A tyrosine on one of the target's helices lies at the middle of this site, with nonpolar side chains nearby and several arginines around the rim. The target is a periplasmic heavy metal sensor from an Acidobacteriota bacterium, and the binder was a 73-residue helical miniprotein. Every complex here was modelled, so the binding outcomes are predictions, not measurements.

Target: MIAPVAFLTLMLGVAPTLRAQPRTGPPDAPGPRAKREGAVTPAEIQRLFDAYVVMQSQEAVGVGEEQYPRFLTRLRALQDARRRGQVERTRILLELRRLTRDQETPLDEAAIRAQLKALDEAEARAANEIKLARDGLDQVMDPRQQARFRLFEEQMERRKVELLMRARQSTLRQRDRF

Starting binder: MSDESIEKLEKYAEEGNLPKFLKELVKFLMEELPDVFPSLEEVREFFKELFKDYPPNADEIIDEQIDKWEKEE

The two are predicted to dock like this:
């Protein structure tokens, strides 16, 4: 299999909200009651997996201590390129959703066409930035390490998609019970 | 609260502090996704998928750590 499920796992990050959403201190015990304020977003799950990849990639790839600082720099560049592309794509998709949600006639077809063009351009830009960052990461790895990284990414992508789908399913079940 | 937990996870990942990372991850999963992770058993299964293939004794390590956390109740 050559094509990973990267598109779905670059998921619909939802709100490019400000970082600062201050909360009271975290609960300190396992099993606290869940808050209904907001469901976990795809962007939060993406950040979780990005952090896990940073934590585990050195061992999973077999990166040596002298090699690791450059590997980490290039890994973060790849993660940043993916995140930027996802944020831009999500902003455009949210605008398209707004433009098409109103059932009143007429639709603003010119605005929709403009956003569709912006989406195509954003996707091309993101693909280019991601390719450049991946090439830069490959430059600091030997072929065995490159292969291990691809396999590690595939595993993480599968786990991320599973978690996102289960999170979405649980949210729909809560709405149905009310 | 989820932003605070994710910031801690990012910090512990940069520090290479796996024990604190995993403990904070358990809290995040059970607090933010309680329907998916209603107990430590679902976390146990998720960790085994996450650590599959390395280290070779990952299942034993995960079982030992989860069992320890269950006793802290």

Mutations always refer to the binder, and each round was made on, and compared with, the best design so far.

## Round 1: A13G

Ala13, in the binder's first helix, rested against target Ala51 and Met55. With A13G, the design ranked about the same and was not kept. Glycine only grazed those residues and Val54, suggesting that the methyl group contributed little.

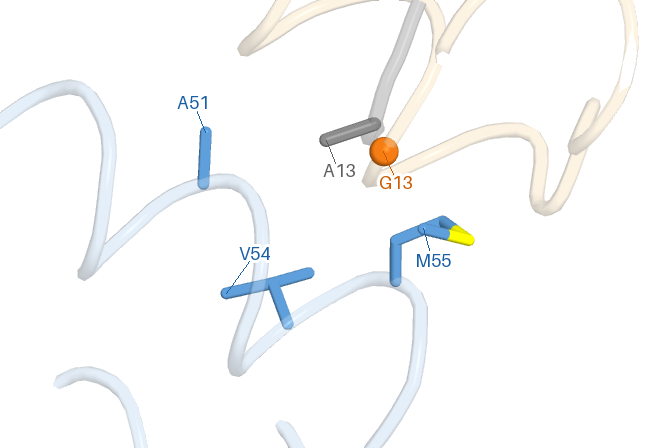
A13G beside target Ala51, Val54 and Met55, with the old side chain gray, the new one orange and target residues blue. Each close-up shows one of several predicted models, with close polar atoms joined by dashes; a bond that most other predictions lack is treated as absent in the text.

## Round 2: D3S and P55K

Binder Asp3 formed a salt bridge with target Arg47 but sat near the like-charged Glu44, while loop residue Pro55 had no steady contact. Together, D3S and P55K improved the modelled interface, and both were carried forward. Ser3 just brushed Glu44, and Lys55 paired with target Glu59. Relieved repulsion, the new salt bridge or both could be responsible.

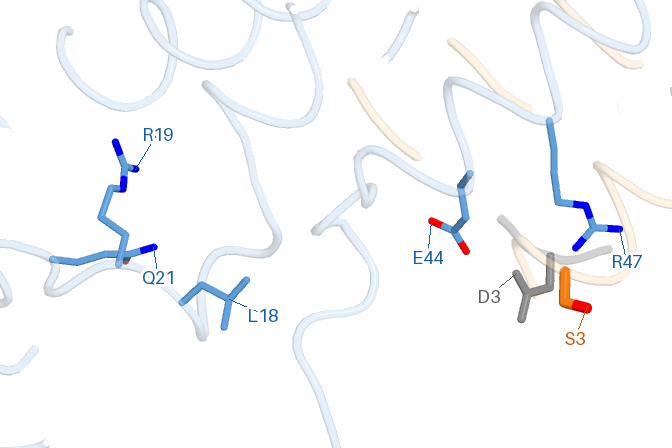
D3S near target Glu44 and Arg47.

## Round 3: D35H

Asp35, in a binder loop, hydrogen-bonded to target Gln174. The predicted effect of D35H was negative. Histidine leaned on target Ser170 without making that bond, a loss apparently not offset by a new hydrogen bond from binder Tyr54 to target Gln155.

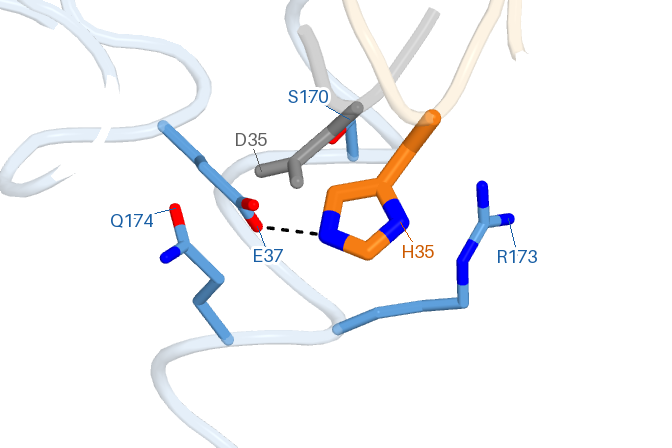
D35H with target Ser170, Arg173 and Gln174.

## Round 4: F21I

From the binder's second helix, Phe21 lay against target Ala51, Met55 and the central tyrosine, Tyr52. F21I was far inferior by the score, and no reliable binding pose emerged. A shorter, branched side chain probably could not cover this patch as the flat ring had.

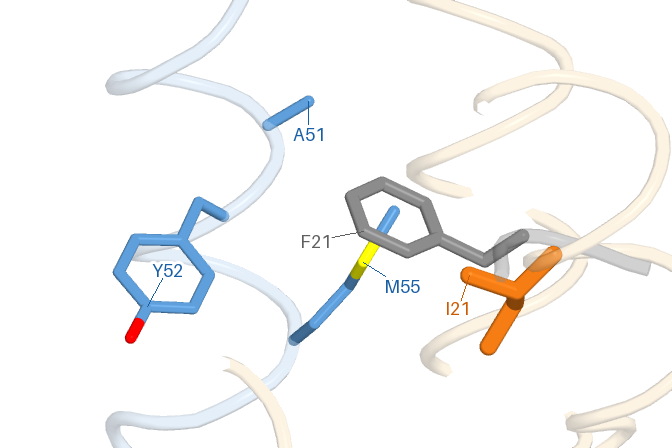
F21I with target Ala51, Tyr52 and Met55.

## Round 5: E14W and L50Y

Binder Glu14 lightly touched target Val54 and Arg76. Leu50, in the third helix, nestled against target Tyr52, Met156 and Arg159, and its backbone hydrogen-bonded to Tyr52. Combining E14W and L50Y was predicted to diminish binding sharply. The complex could not be placed with confidence, and either bulky ring might have caused crowding.

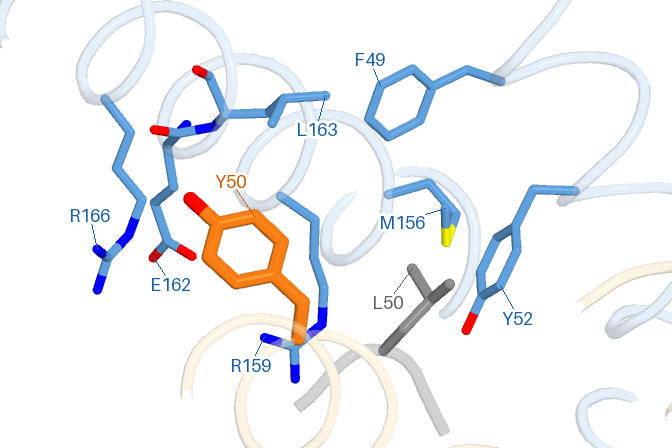
L50Y among target Tyr52, Met156 and Arg159.

## Round 6: D35L

D35L put a nonpolar side chain where the binder's aspartate had bonded to target Gln174. The design ranked far worse. Leucine settled on target Ser170, and binder Tyr54 lost its backbone hydrogen bond to target Gln56. As with histidine, packing seemed a poor substitute for aspartate's polar contact.

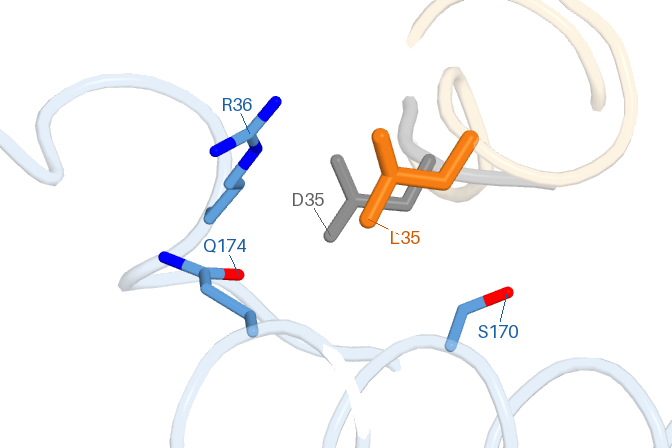
D35L near target Ser170 and Gln174.

## Round 7: E7Q and F51I

Binder Glu7 skimmed target Arg47, while Phe51 pressed against target Tyr52 and Gln56. With E7Q and F51I, the modelled interface deteriorated badly. Gln7 still skimmed Arg47, but Ile51 hardly reached Tyr52 and Gln155, the pose shifted, and Tyr54's backbone bond to Gln56 disappeared. The missing ring was the likelier cause, though it was not tested alone.

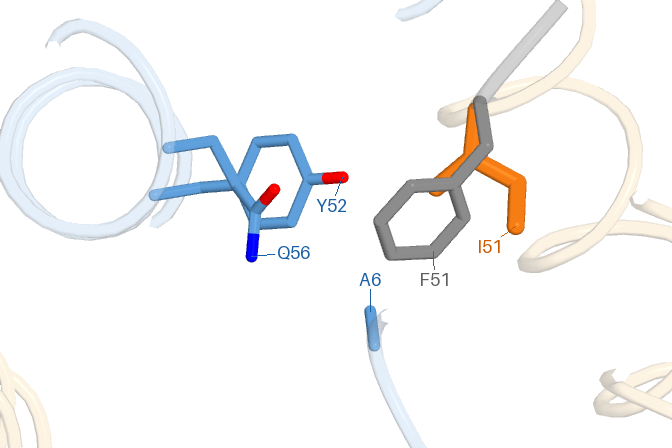
F51I beside target Tyr52 and Gln56.

## Round 8: S2F and F37Y

Binder Ser2 hydrogen-bonded to target Glu44, and loop residue Phe37 contacted target Leu163. S2F with F37Y had a strongly negative predicted effect and left the pose uncertain. One mutation removed a hydrogen-bonding group and the other added a hydroxyl near a nonpolar patch, so either could have mattered.

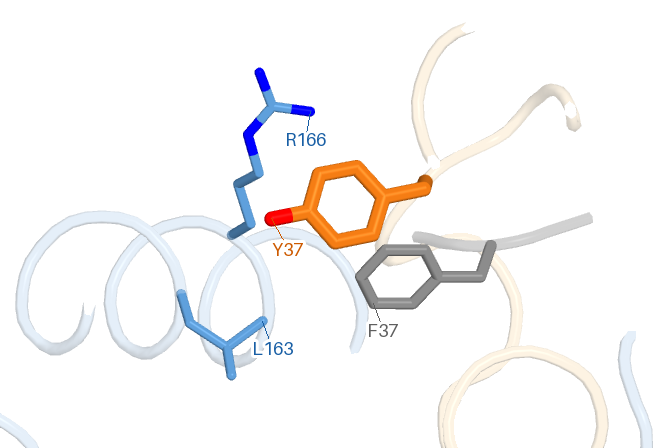
F37Y with target Leu163 and Arg166.

## Round 9: L18V and V36P

Leu18, at the start of the binder's second helix, touched target Met55, and loop residue Val36 lay along target Arg166. The variant carrying L18V and V36P ranked much worse, with no dependable pose. Valine may have fitted Met55 poorly, or proline may have distorted the loop.

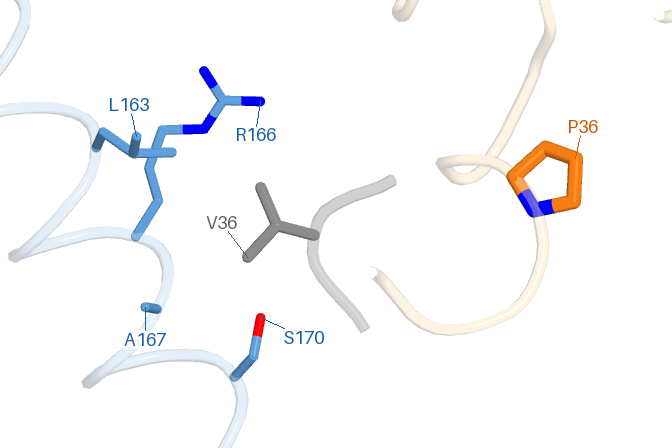
V36P laid onto the earlier design's pose, near target Leu163, Arg166 and Ala167.

## Round 10: L18G

L18G removed the binder side chain that met target Met55. It was predicted to diminish binding greatly. Glycine scarcely touched Met55, and the backbone bonds from binder Leu50 to Tyr52 and Tyr54 to Gln56 gave way to others with target Gln155 and Phe152. Losing this nonpolar support may have let the binder settle differently.

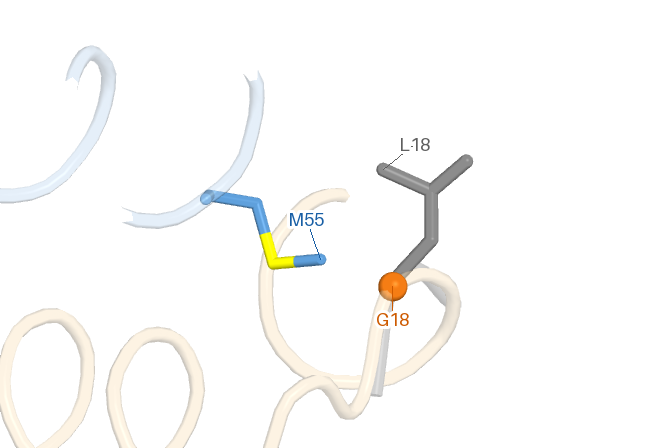
L18G next to target Met55.

## Round 11: L18Q

L18Q offered target Met55 a polar neighbour in place of leucine. The result was inferior by the score, though less so than glycine. Glutamine still packed against Met55, yet the same backbone bonds were lost, while binder Ile6 reached target Leu48 and Glu49 bonded to target Gln155. An amide probably suited methionine less well than a hydrocarbon did.

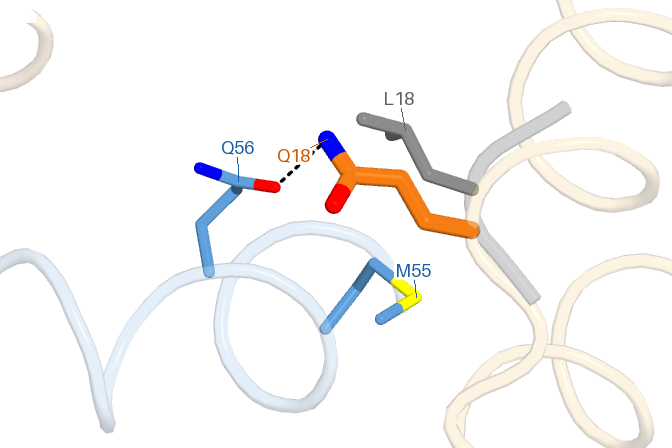
L18Q with target Met55 and Gln56.

## Round 12: L50T

L50T shortened the binder residue lodged among target Tyr52, Met156 and Arg159. The modelled interface deteriorated markedly. Threonine still touched Tyr52 and Met156 and hydrogen-bonded to Arg159, but the backbone bonds to Tyr52 and, from Tyr54, to Gln56 were gone. New packing by binder Ile6 and Phe46 apparently could not make up for leucine's nonpolar bulk.

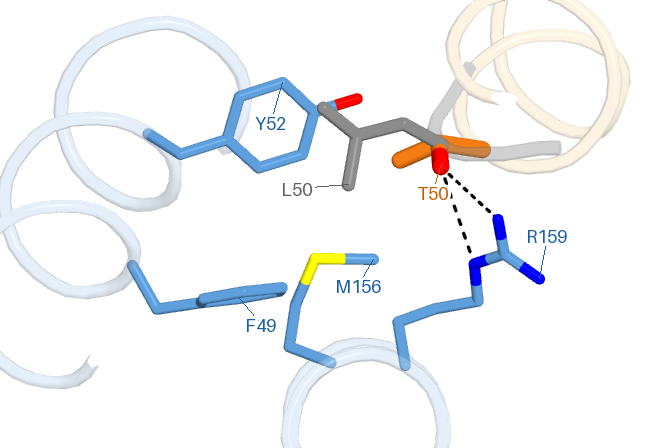
L50T among target Phe49, Tyr52, Met156 and Arg159.

## Round 13: Y54G

Binder loop residue Tyr54 spread across target Gln56, Ala60, Phe152 and Gln155, with a backbone bond to Gln56. Y54G ranked far worse. Glycine held no steady contact, even through its backbone, which suggests that the ring both covered the surface and positioned the loop.

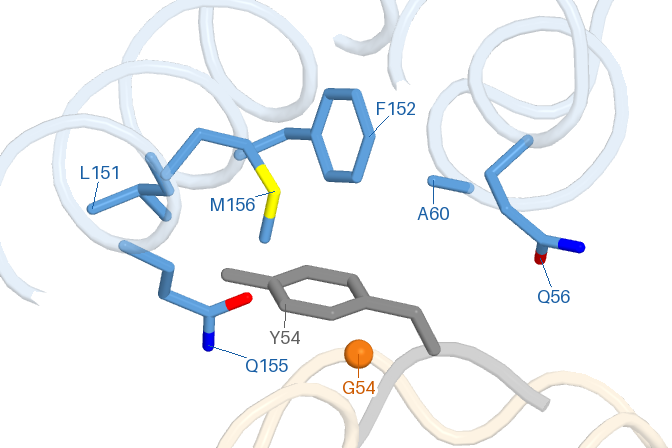
Y54G with target Gln56, Ala60, Phe152 and Gln155.

## Round 14: M1S

Met1, at the binder's N-terminus, had no steady contact with the target. M1S was predicted to boost binding and was carried forward. Serine made no steady contact either. Binder Tyr54 gained a hydrogen bond to target Gln155, but the contacts offered no direct explanation.

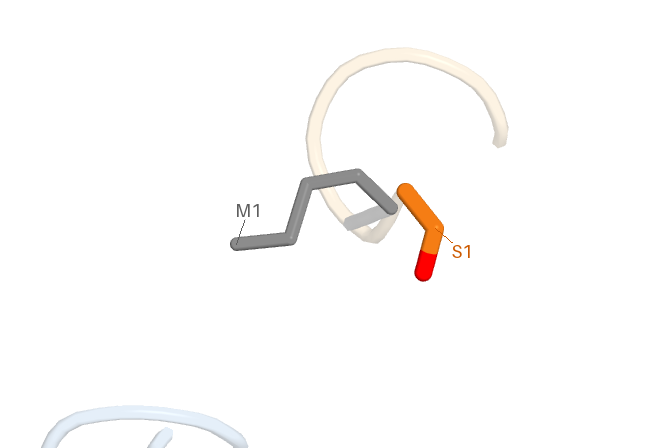
M1S, with no target residue close enough to draw.

## Round 15: L18P

L18P placed a proline where the binder's leucine met target Met55. The predicted effect was neutral, and the mutation was not kept. Proline preserved that packing, although binder Val36 lost touch with target Ala167. Proline is often tolerated in a helix's first turn, and its ring plausibly supplied the nonpolar surface that glycine and glutamine had not.

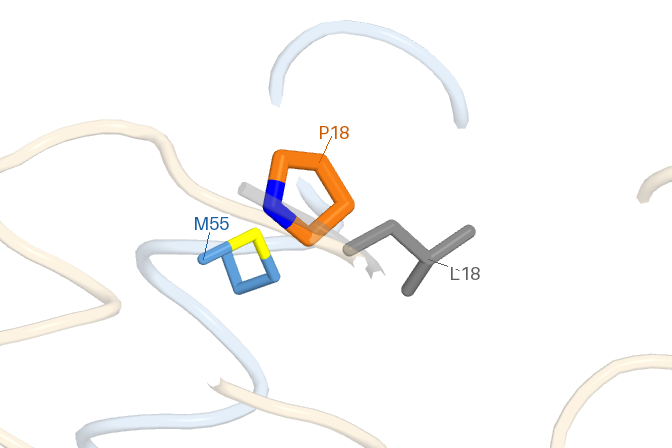
L18P next to target Met55.

## Round 16: E32K and F51L

Binder Glu32 lay against target Val40, and Phe51 against target Tyr52 and Gln56. E32K with F51L proved far inferior by the score. Lys32 stayed on Val40, but Leu51 had no lasting contact. Leu50's backbone bond to Tyr52 and Val36's contact with Ala167 also vanished. This again pointed to the ring at position 51, although the charge reversal could have contributed.

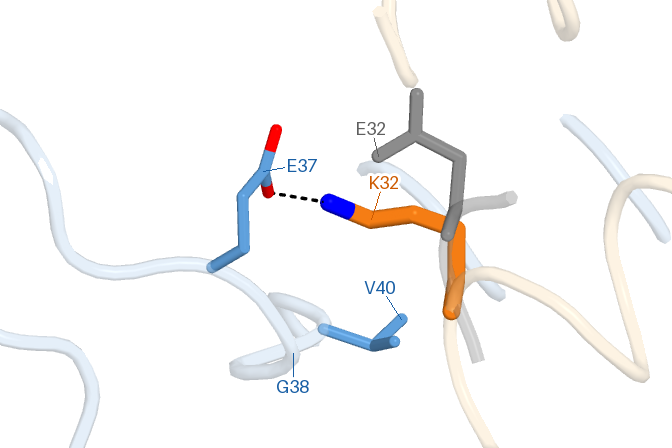
E32K near target Glu37, Gly38 and Val40.

## Round 17: L9F and E49R

Binder Leu9 made glancing contact with target Leu48 and Ala51. Glu49 had a salt bridge with target Arg159 and a backbone bond to Gln155. L9F and E49R together ranked much worse, yielding no trustworthy pose. Arginine facing arginine would be expected to repel, but the larger ring at position 9 might also have disturbed the packing.

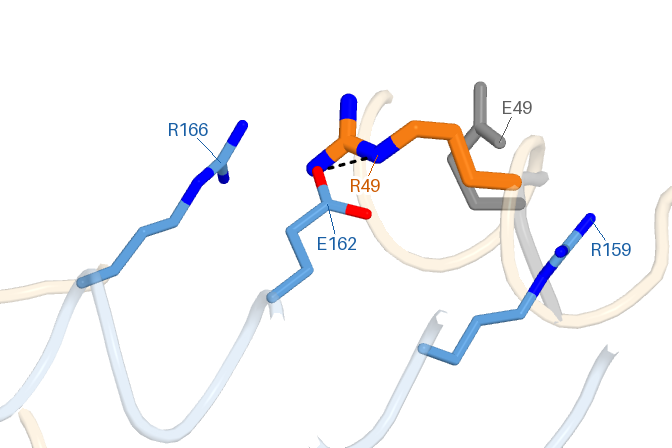
E49R with target Arg159, Glu162 and Arg166.

## Round 18: I6L

Ile6, in the binder's first helix, packed against target Glu44 and Arg47. With I6L the modelled interface improved, and the mutation was kept. Leucine held those contacts and also reached target Leu48, probably because it branches farther from the backbone. The gain came even though Tyr54 lost its bond to Gln155 and binder Lys52 moved near the like-charged target Arg159.

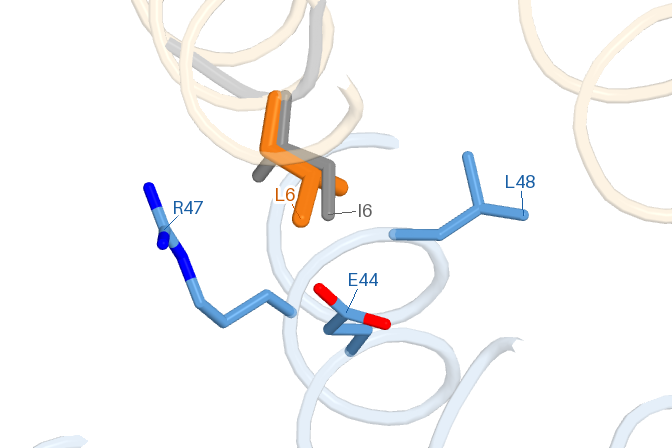
I6L with target Glu44, Arg47 and Leu48.

## What the predictions favor

The best design overall combined M1S, D3S, I6L and P55K. It ranked far better than the start, with a confidently predicted interface.

Final binder: SSSESLEKLEKYAEEGNLPKFLKELVKFLMEELPDVFPSLEEVREFFKELFKDYKPNADEIIDEQIDKWEKEE

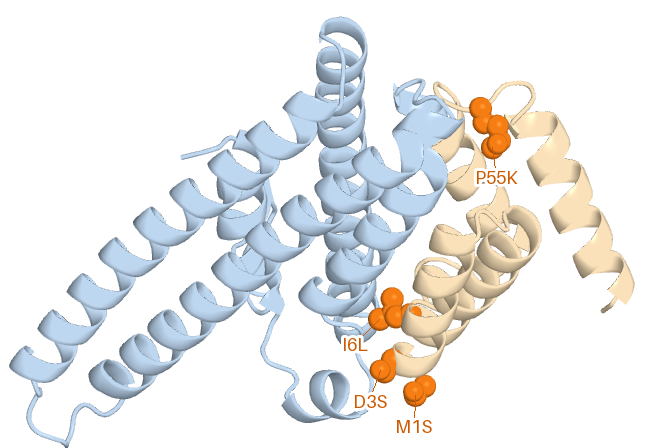
The final complex, target pale blue and binder pale orange, with side chains that differ from the start as orange spheres.

The predictions favor a nonpolar and aromatic core around target Tyr52 and Met55. Binder Phe21, Leu50 and Tyr54 carried it, as shrinking any of them alone was very costly. Phe51 probably belongs with them, though it was only changed in pairs. Position 18 preferred leucine or proline against Met55, and position 6 preferred leucine, which reached Leu48.

At the rim, the models favor binder Asp35 over histidine or leucine near target Gln174. Less certainly, they support Glu49 opposite Arg159, Lys55 opposite Glu59, and a neutral residue at position 3 beside Glu44. The main things to avoid are trading the core rings for smaller side chains, putting polar groups at positions 18 or 50 and, more tentatively, facing Arg159 with an arginine at position 49.